# Substitutions in an antibody Fv against a DUF2283 protein

The target is a DUF2283 domain-containing protein from Actinomycetes, possibly a single domain of it.

Target sequence: MTPIRVRYDADADAAYFCFADVIHPGEAVLTVPVGGVSIDGIVNLDVDAQGRLLGLEVLNARRLLRPEILPSE

Starting Fv: VH: QVQLVQSGAEVRKPGASVTVSCKTSGYNIAIYDYVWVRQAPGQGLEWMGVIKPTFGRQYFAQKFKGRVTLTRDTSTSTVFMELSSLRSDDTAIYYCARISYVQDGDDPSYVFEFWGQGTLVTVSS VL: DIVMTQSPLSLPVTPGEAASISCRSSQSLSFLFVPNFLDWYLQKPGQSPQLLIYLGSYRFTGVPHRFSGSGSGTEFTLKISRVEAEDVGVYYCMQSHHYYTFGQGTKVEIK

The two are predicted to dock like this:
């Protein structure tokens, strides 16, 4: 089983969806923006040197994501 | 208007460390990527590293890995670059730049849109 | 790491003439359906760099139409259709496919 970890940075209002158990510093070599005229925020794809998706970053996360997706403490 | 204002010139001896600051205003710096680029006298531009929005993730050119630390302070809208174990060939102008999202039609991109004025760091015996 | 190679490294031009600068990468700068991850910057004397072209061919806001970018894969060209005095400076290509790497720069100057 591979549950997707979601991390939230309140300073940036950014959520990060991890597609790997561990993302080591420096593994993400390419960030590809996913722009759209209908969303009020930015979605970025982090990609490793082999072209595989490592994670997905959502900026303006409280606007773009349903509240139950964001980690609670 | 976006402006990046860097700290003043620095002189250091080999083996020391230096920190260059890059201050901006009018927005939350945590939502942007910031890069550091240096230029040795009479030489070209050399990318050193980037600090990204989520958790201040940092990535570095292999040449600088282990010697460069990038940080940010959202309360003062300032990004910092620390270079340690200085050598004489680290003498250069150090630039900060903010990466901006741009889109023409359906093709988005990230570009180095706003640059600081540069900070001369001189490493001499 | 991706190596970026520019030619020529020095380009003296007469005002009103065209100029052409080439840039070659050690590996392809495309990823899936996304356009080439190649930008062009100009550093005028005594100034910080400024963006001219992104994704190989898109002119950045405010950049004069005499600047055009072309190419794909590993070979890219910046053209200035009619060089003006304010175009003097050093032109850099930069790849953003695997972190960032600048070319060596091409110094354009009036002869």
């Amino acid at each position: 089983m591979t549950p997707i970890r979601v991390r939230y940075d309140a300073d940036a209002d950014a959520a990060y969806f991890c597609f790997a158990d561990v993302i080591h510093p420096g593994e993400a070599v390419l960030t590809v923006p996913v722009g759209g005229v209908s969303i009020d925020g930015i979605v970025n794809l982090d990609v490793d040197a082999q072209g595989r998706l490592l994670g997905l970053e959502v900026l303006n996360a409280r606007r773009l994501l349903r509240p139950e997706i964001l980690p609670s403490e | 208007q976006v402006q990046l204002v860097q700290s003043g010139a620095e002189v250091r001896k080999p083996g020391a460390s230096v920190t260059v600051s890059c201050k901006t205003s009018g927005y939350n710096i945590a939502i942007y990527d910031y890069v550091w680029v240096r230029q040795a006298p009479g030489q070209g531009l050399e990318w050193m590293g980037v600090i990204k929005p989520t958790f201040g993730r940092q990535y570095f050119a292999q040449k600088f890995k282990g010697r460069v630390t990038l940080t940010r302070d959202t309360s003062t809208s300032t990004v910092f670059m620390e270079l340690s174990s200085l050598r004489s060939d680290d003498t250069a102008i150090y630039y900060c730049a903010r990466i901006s999202y741009v889109q023409d039609g359906d093709d988005p991109s990230y570009v180095f849109e706003f640059w600081g004025q540069g900070t001369l760091v001189t490493v001499s015996s | 790491d991706i190596v970026m190679t520019q030619s020529p490294l020095s380009l003296p031009v007469t005002p009103g003439e065209a100029a052409s600068i080439s840039c070659r990468s050690s590996q392809s700068l495309s990823f899936l359906f996304v356009p080439n991850f190649l930008d062009w910057y100009l550093q005028k004397p005594g100034q910080s760099p400024q963006l001219l072209i992104y994704l190989g061919s898109y002119r950045f806001t405010g950049v004069p139409h005499r600047f055009s970018g072309s190419g794909s894969g590993t070979e890219f060209t910046l053209k200035i259709s009619r060089v003006e005095a304010e175009d003097v400076g050093v032109y850099y290509c930069m790849q953003s496919h695997h972190y960032y790497t600048f070319g060596q720069g091409t110094k354009v100057e009036i002869k």

The site spans several target strands and their loops. One part holds Arg7, Asp9, Tyr16 and Glu57; another follows the largely nonpolar stretch from Gly26 to Gly36. Numbering is sequential along each chain, rather than by an antibody scheme. Binder residues are labelled VH or VL.

None of these binders has been made or assayed, so every structure and binding effect is a prediction. Each step is compared with the reference, the best design up to that point.

## Step 1: serine in place of VH Phe55

VH Phe55, in CDR-H2, lies against target Arg7, Tyr8 and Asp9, and its backbone hydrogen-bonds to Asp9. With serine, predicted affinity is far lower, and the substitution is dropped. The complex cannot be modelled reliably. Serine probably leaves too little nonpolar surface to cover this strand.

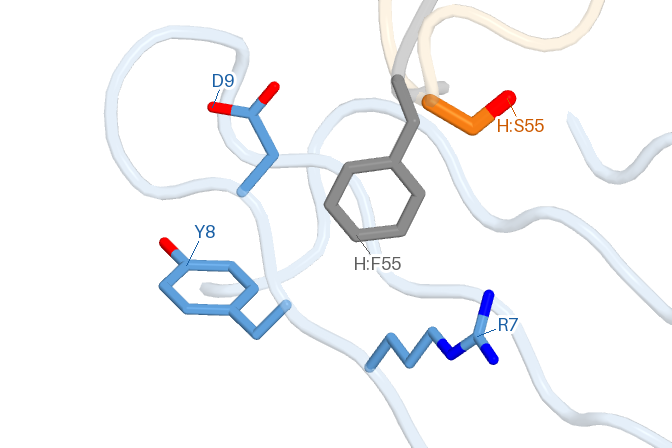
Serine in place of VH Phe55 near target Arg7, Tyr8 and Asp9, with the old side chain gray, the new one orange and the target blue. Here and below, any dashes link polar atoms that lie close in one sampled model; only those that persist from model to model count as bonds in the text.

## Step 2: tyrosine in place of VH Lys52

VH Lys52, also in CDR-H2, hydrogen-bonds to target Thr31. Tyrosine gives much lower predicted affinity, so lysine stays. There is no dependable pose to inspect, but a rigid ring may not fit where the slender, flexible lysine does.

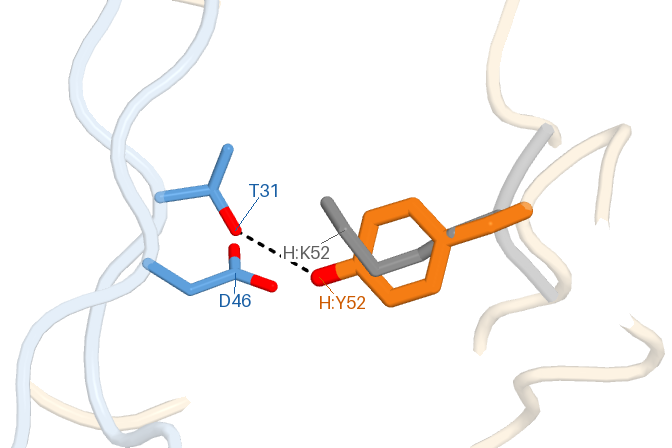
Tyrosine in place of VH Lys52, with target Thr31 and Asp46.

## Step 3: proline in place of VL Tyr99

VL Tyr99, in CDR-L3, hydrogen-bonds to the backbone of target Gly26 and rests on Val29, with which it also shares a backbone hydrogen bond. Predicted affinity is about the same, and the reference stands. Proline loses those bonds and only grazes Val29. Meanwhile VL Phe33 reaches target Val32 and Val34, which may compensate.

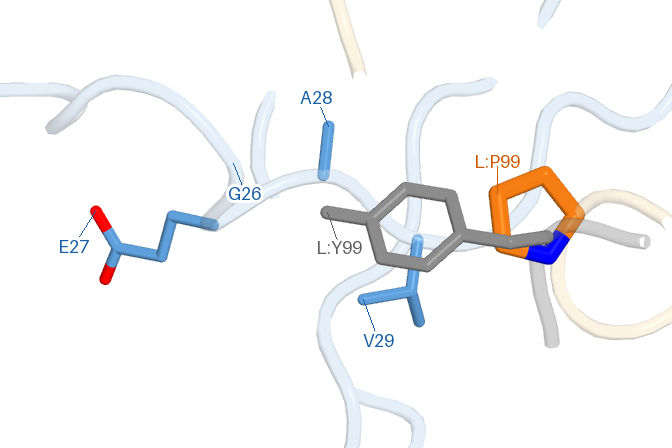
Proline in place of VL Tyr99, beside target Gly26 through Val29.

## Step 4: valine in place of VH Pro108

VH Pro108, in CDR-H3, sits against target Pro33. Valine leaves predicted affinity essentially unchanged and is not kept. It touches Pro33 and Gly35, while VL Phe33 picks up target Val32. Another compact nonpolar side chain apparently serves equally well.

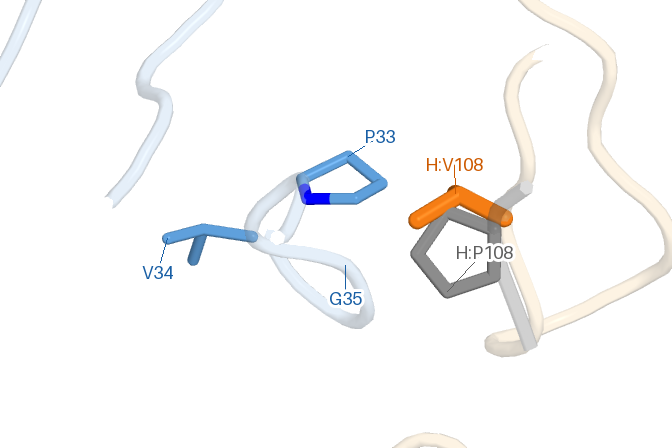
Valine in place of VH Pro108, with target Pro33, Val34 and Gly35.

## Step 5: valine in place of VH Thr54

VH Thr54, in CDR-H2, contacts target Ala14 and Tyr16 and hydrogen-bonds to Glu57 through both side chain and backbone. Predicted affinity is higher, and this design becomes the reference.

Valine retains only Ala14, and VH Phe55 now reaches Tyr16. Other contacts disappear: VH Ala30 with target Ala12, VH Arg57 with Tyr16, and the VH Lys52 bond to Thr31. The contacts alone explain the gain poorly. Valine has threonine's shape with a methyl for the hydroxyl, so it may be cheaper to bury.

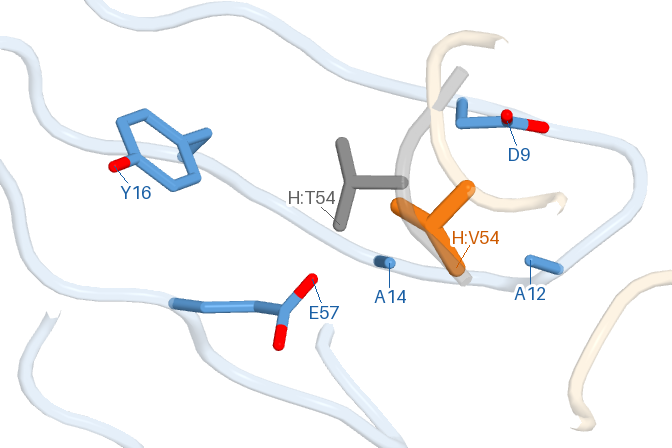
Valine in place of VH Thr54, among target Asp9, Ala12, Ala14, Tyr16 and Glu57.

## Step 6: arginine in place of VL His98

VL His98, in CDR-L3, leans on target Val29. There is little change in predicted affinity, and histidine remains. Arginine makes the same contact and finds no salt bridge, so its charge seems to add nothing.

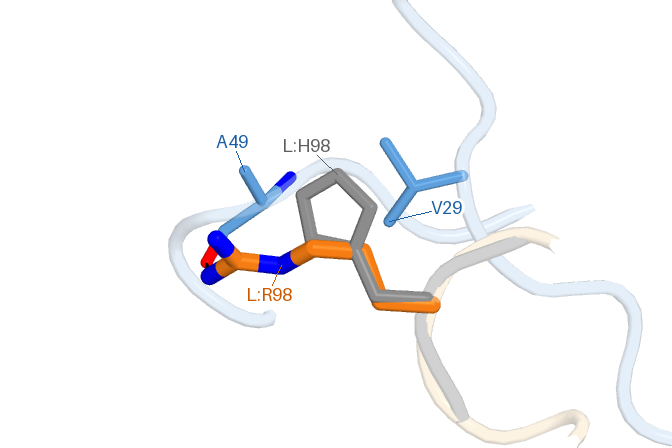
Arginine in place of VL His98, with target Val29 and Ala49.

## Step 7: phenylalanine in place of VH Pro108, tryptophan in place of VL Tyr99

In the reference, VH Pro108 touches target Pro33 and Gly35, while VL Tyr99 contacts and hydrogen-bonds to Gly26 and Val29. Together the substitutions make predicted affinity far lower, and both are discarded. No trustworthy pose emerges. Both side chains grow, so crowding is plausible, but neither can be blamed individually.

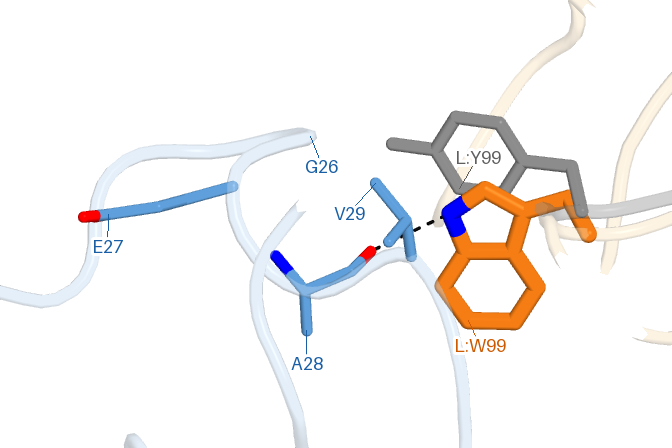
Tryptophan in place of VL Tyr99, beside target Gly26 through Val29.

## Step 8: histidine in place of VH Asp106

VH Asp106, in CDR-H3, touches target Gly36. Predicted affinity holds about level, leaving the reference as it is. Histidine makes no lasting contact with the target, which suggests that the Gly36 contact contributes little.

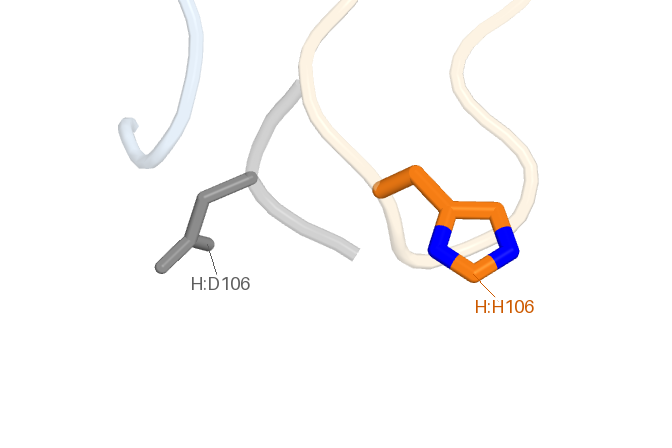
Histidine in place of VH Asp106, with the old binder overlaid on the new pose and no target residue near enough to draw.

## Step 9: glutamine in place of VL Phe31

VL Phe31, in CDR-L1, nestles among target Leu30, Val32, Val47 and Gly51. Glutamine brings lower predicted affinity and is set aside. Only the Leu30 contact survives. A polar amide is probably a poor replacement for a broad ring on this hydrophobic patch.

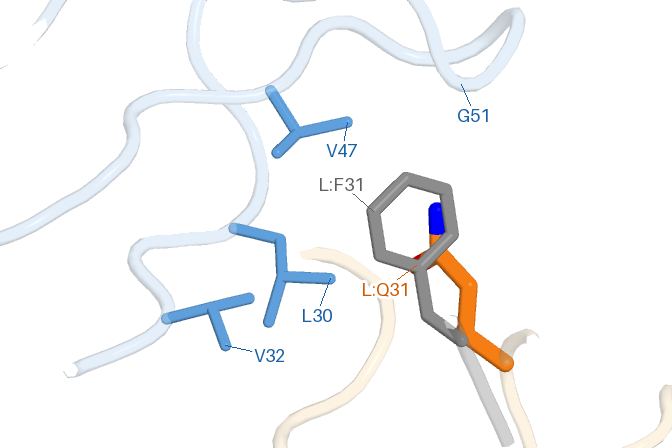
Glutamine in place of VL Phe31, with target Leu30, Val32, Val47 and Gly51.

## Step 10: tyrosine in place of both VH Phe55 and VL Val34

VH Phe55 covers target Arg7, Tyr8, Asp9 and Tyr16, with its backbone bonded to Asp9. VL Val34, in CDR-L1, just brushes target Val32. Predicted affinity is much lower for the pair, and neither carries forward. The binding pose is too uncertain to interpret. The added hydroxyl at VH 55 or the extra bulk at VL 34 could be responsible.

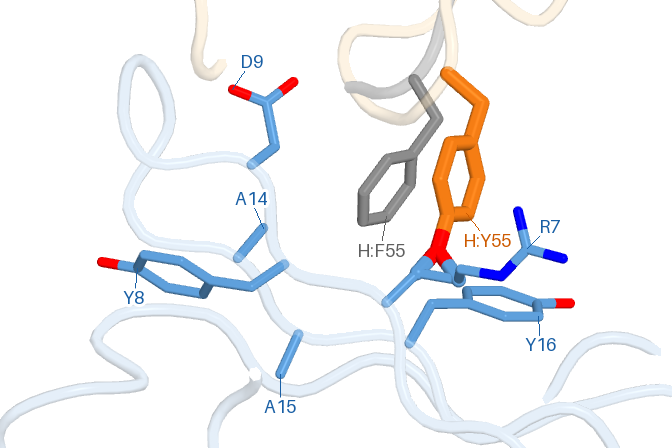
Tyrosine in place of VH Phe55, near target Arg7 to Asp9 and Ala14 to Tyr16.

## Step 11: leucine in place of VH Phe55

The same ring, lying across target Arg7 to Asp9 and Tyr16, is now replaced on its own. This time predicted affinity is roughly unchanged, and phenylalanine stays. Leucine keeps Arg7, Tyr16 and the backbone bond to Asp9. Compared with serine, this suggests that the position needs hydrophobic bulk but not necessarily an aromatic ring.

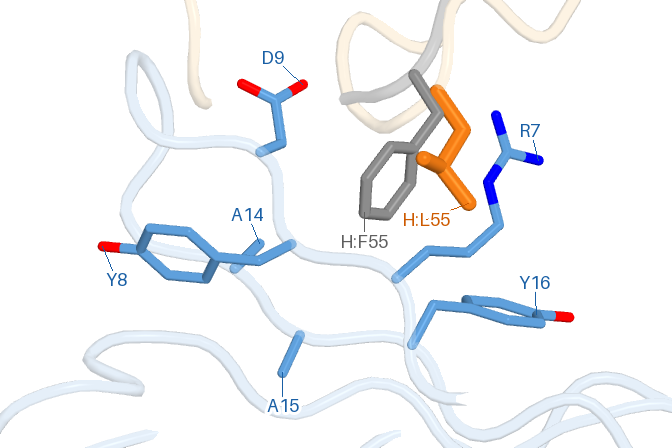
Leucine in place of VH Phe55, near target Arg7 to Asp9 and Ala14 to Tyr16.

## Step 12: arginine in place of VH Pro53, tryptophan in place of VH Arg57

Both positions are in CDR-H2. VH Pro53 has only a glancing contact with target Asp9, while VH Arg57 forms salt bridges with target Asp46 and Glu57. The result is far higher predicted affinity, and both substitutions enter the reference.

VH Arg53 takes over the Glu57 salt bridge and lies along target Ala12 and Leu59. VH Trp57 rests against Tyr16. VH Val54 shifts from target Ala14 to Asp9, and VH Tyr59 gains Pro25. The loop seems to keep a charge partner for Glu57 while burying more nonpolar surface, though the credit cannot be divided between the substitutions.

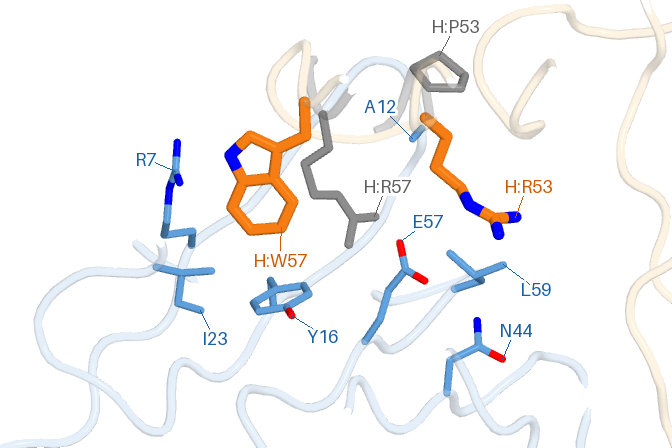
Arginine in place of VH Pro53 and tryptophan in place of VH Arg57, with target residues including Ala12, Tyr16, Glu57 and Leu59.

## Step 13: leucine in place of VL Ser96

VL Ser96, in CDR-L3, makes marginal contact with target Leu30. Predicted affinity hardly moves, so serine is retained. Leucine is no more engaged, although VH Trp57 now also touches target Ile23. The position is probably too peripheral for added hydrophobicity to help.

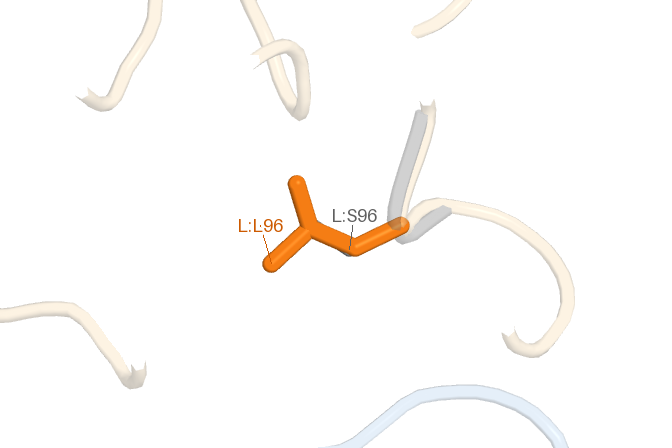
Leucine in place of VL Ser96, with no target residue near enough to draw.

## Step 14: methionine in place of VL His97

VL His97, next along CDR-L3, only skims target Val29 and Leu30. With methionine the predicted affinity is lower, and the reference is kept. Methionine skims the same residues; elsewhere VL Phe33 gains target Val34 and VH Arg53 loses Ala12. These shifts offer no clear explanation.

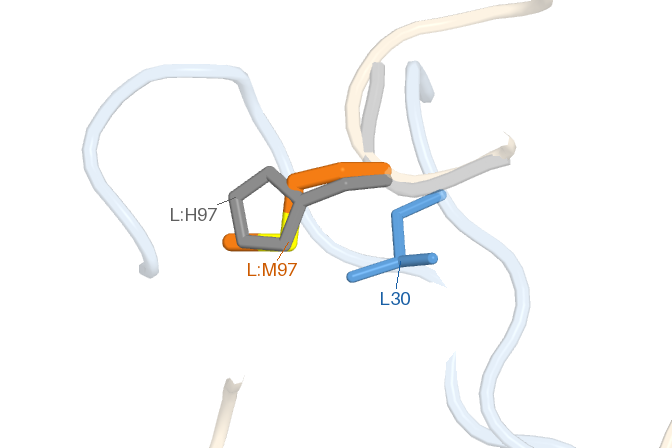
Methionine in place of VL His97, with target Leu30.

## Step 15: leucine in place of VH Tyr110

VH Tyr110, in CDR-H3, contacts target Pro33 and Asn44 and hydrogen-bonds to the latter. Predicted affinity comes out higher, making this the new reference.

Leucine gives up Asn44 and settles against Thr31 and Pro33. VH Tyr101 gains a hydrogen bond to the backbone of target Val34, and VH Arg53 fits more closely against Glu57. The smaller side chain may let CDR-H3 seat better, outweighing the lost bond.

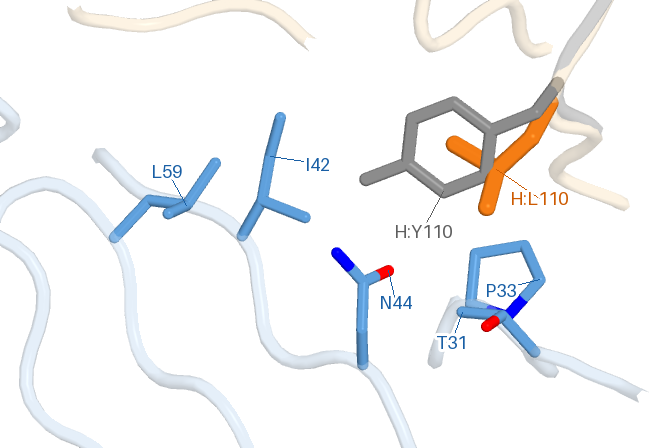
Leucine in place of VH Tyr110, with target Thr31, Pro33, Ile42, Asn44 and Leu59.

## Step 16: glycine in place of VL His97

VL His97 still lies at the fringe of target Val29 and Leu30. Glycine yields lower predicted affinity and is not adopted. Those faint contacts persist, but VL Phe31 loses target Val32 and Val47, and VH Asp106 loses Gly36. Since methionine also fares worse, histidine may help hold the neighbouring loops in shape.

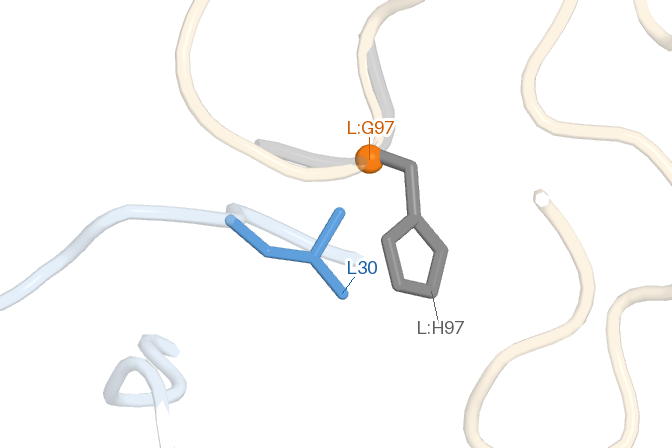
Glycine in place of VL His97, with target Leu30.

## Step 17: arginine in place of VL His98

VL His98 continues to lean on target Val29 in the current reference. Predicted affinity is again about the same, and histidine stays. Arginine keeps Val29, while VH Tyr59 loses target Pro25. Either side chain seems adequate here.

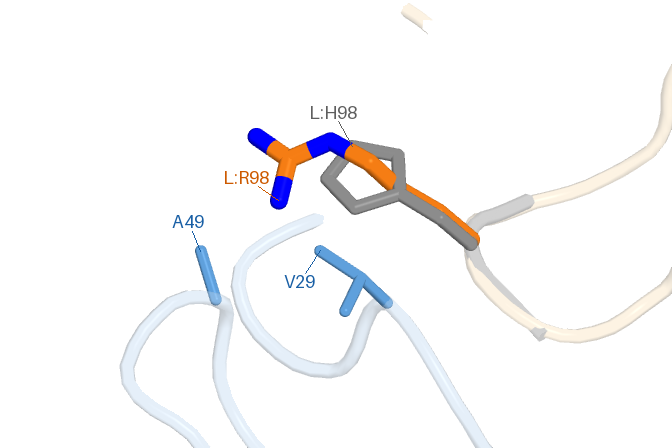
Arginine in place of VL His98, with target Val29 and Ala49.

## The resulting design and what this target wants

The best design is the one from step 15. It carries VH Arg53, Val54, Trp57 and Leu110, with VL unchanged. Its interface is modelled with confidence, and its predicted affinity is far higher than at the start.

Final Fv: VH: QVQLVQSGAEVRKPGASVTVSCKTSGYNIAIYDYVWVRQAPGQGLEWMGVIKRVFGWQYFAQKFKGRVTLTRDTSTSTVFMELSSLRSDDTAIYYCARISYVQDGDDPSLVFEFWGQGTLVTVSS VL: DIVMTQSPLSLPVTPGEAASISCRSSQSLSFLFVPNFLDWYLQKPGQSPQLLIYLGSYRFTGVPHRFSGSGSGTEFTLKISRVEAEDVGVYYCMQSHHYYTFGQGTKVEIK

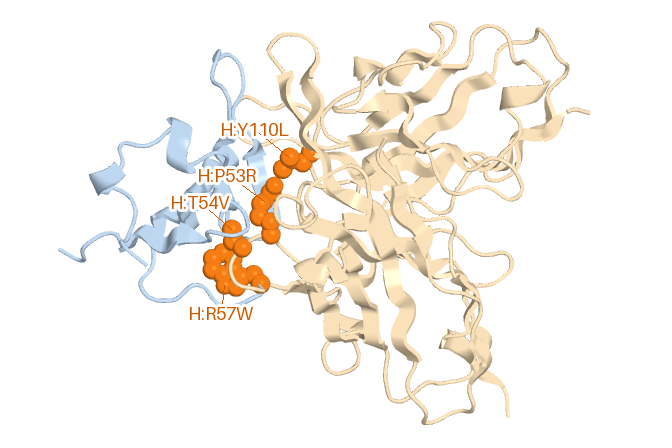
The whole final complex, with the target pale blue, the binder pale orange and the substituted side chains as orange spheres.

In CDR-H2, the predictions favor a sizeable hydrophobic residue at VH 55, phenylalanine or leucine, over target Arg7 and Tyr16, with its backbone bonded to Asp9. They prefer valine to threonine at VH 54. They also favor the combination of arginine at VH 53, paired with target Glu57, and tryptophan at VH 57, against Tyr16.

Around target Pro33, compact nonpolar residues do well: leucine at VH 110 and proline or valine at VH 108. In VL, the predictions favor keeping Phe31 on the patch around target Leu30, Val32 and Val47, and keeping His97 despite its slight contact. VL 96, VL 98 and VH 106 tolerate the replacements tried, without benefit.

The predictions argue against serine at VH 55, glutamine at VL 31 and tyrosine at VH 52. They also disfavor the paired aromatic enlargements at VH 108 with VL 99 and at VH 55 with VL 34. Overall, they favor well-fitted nonpolar contact and a charge partner for target Glu57, even at the cost of some hydrogen bonds.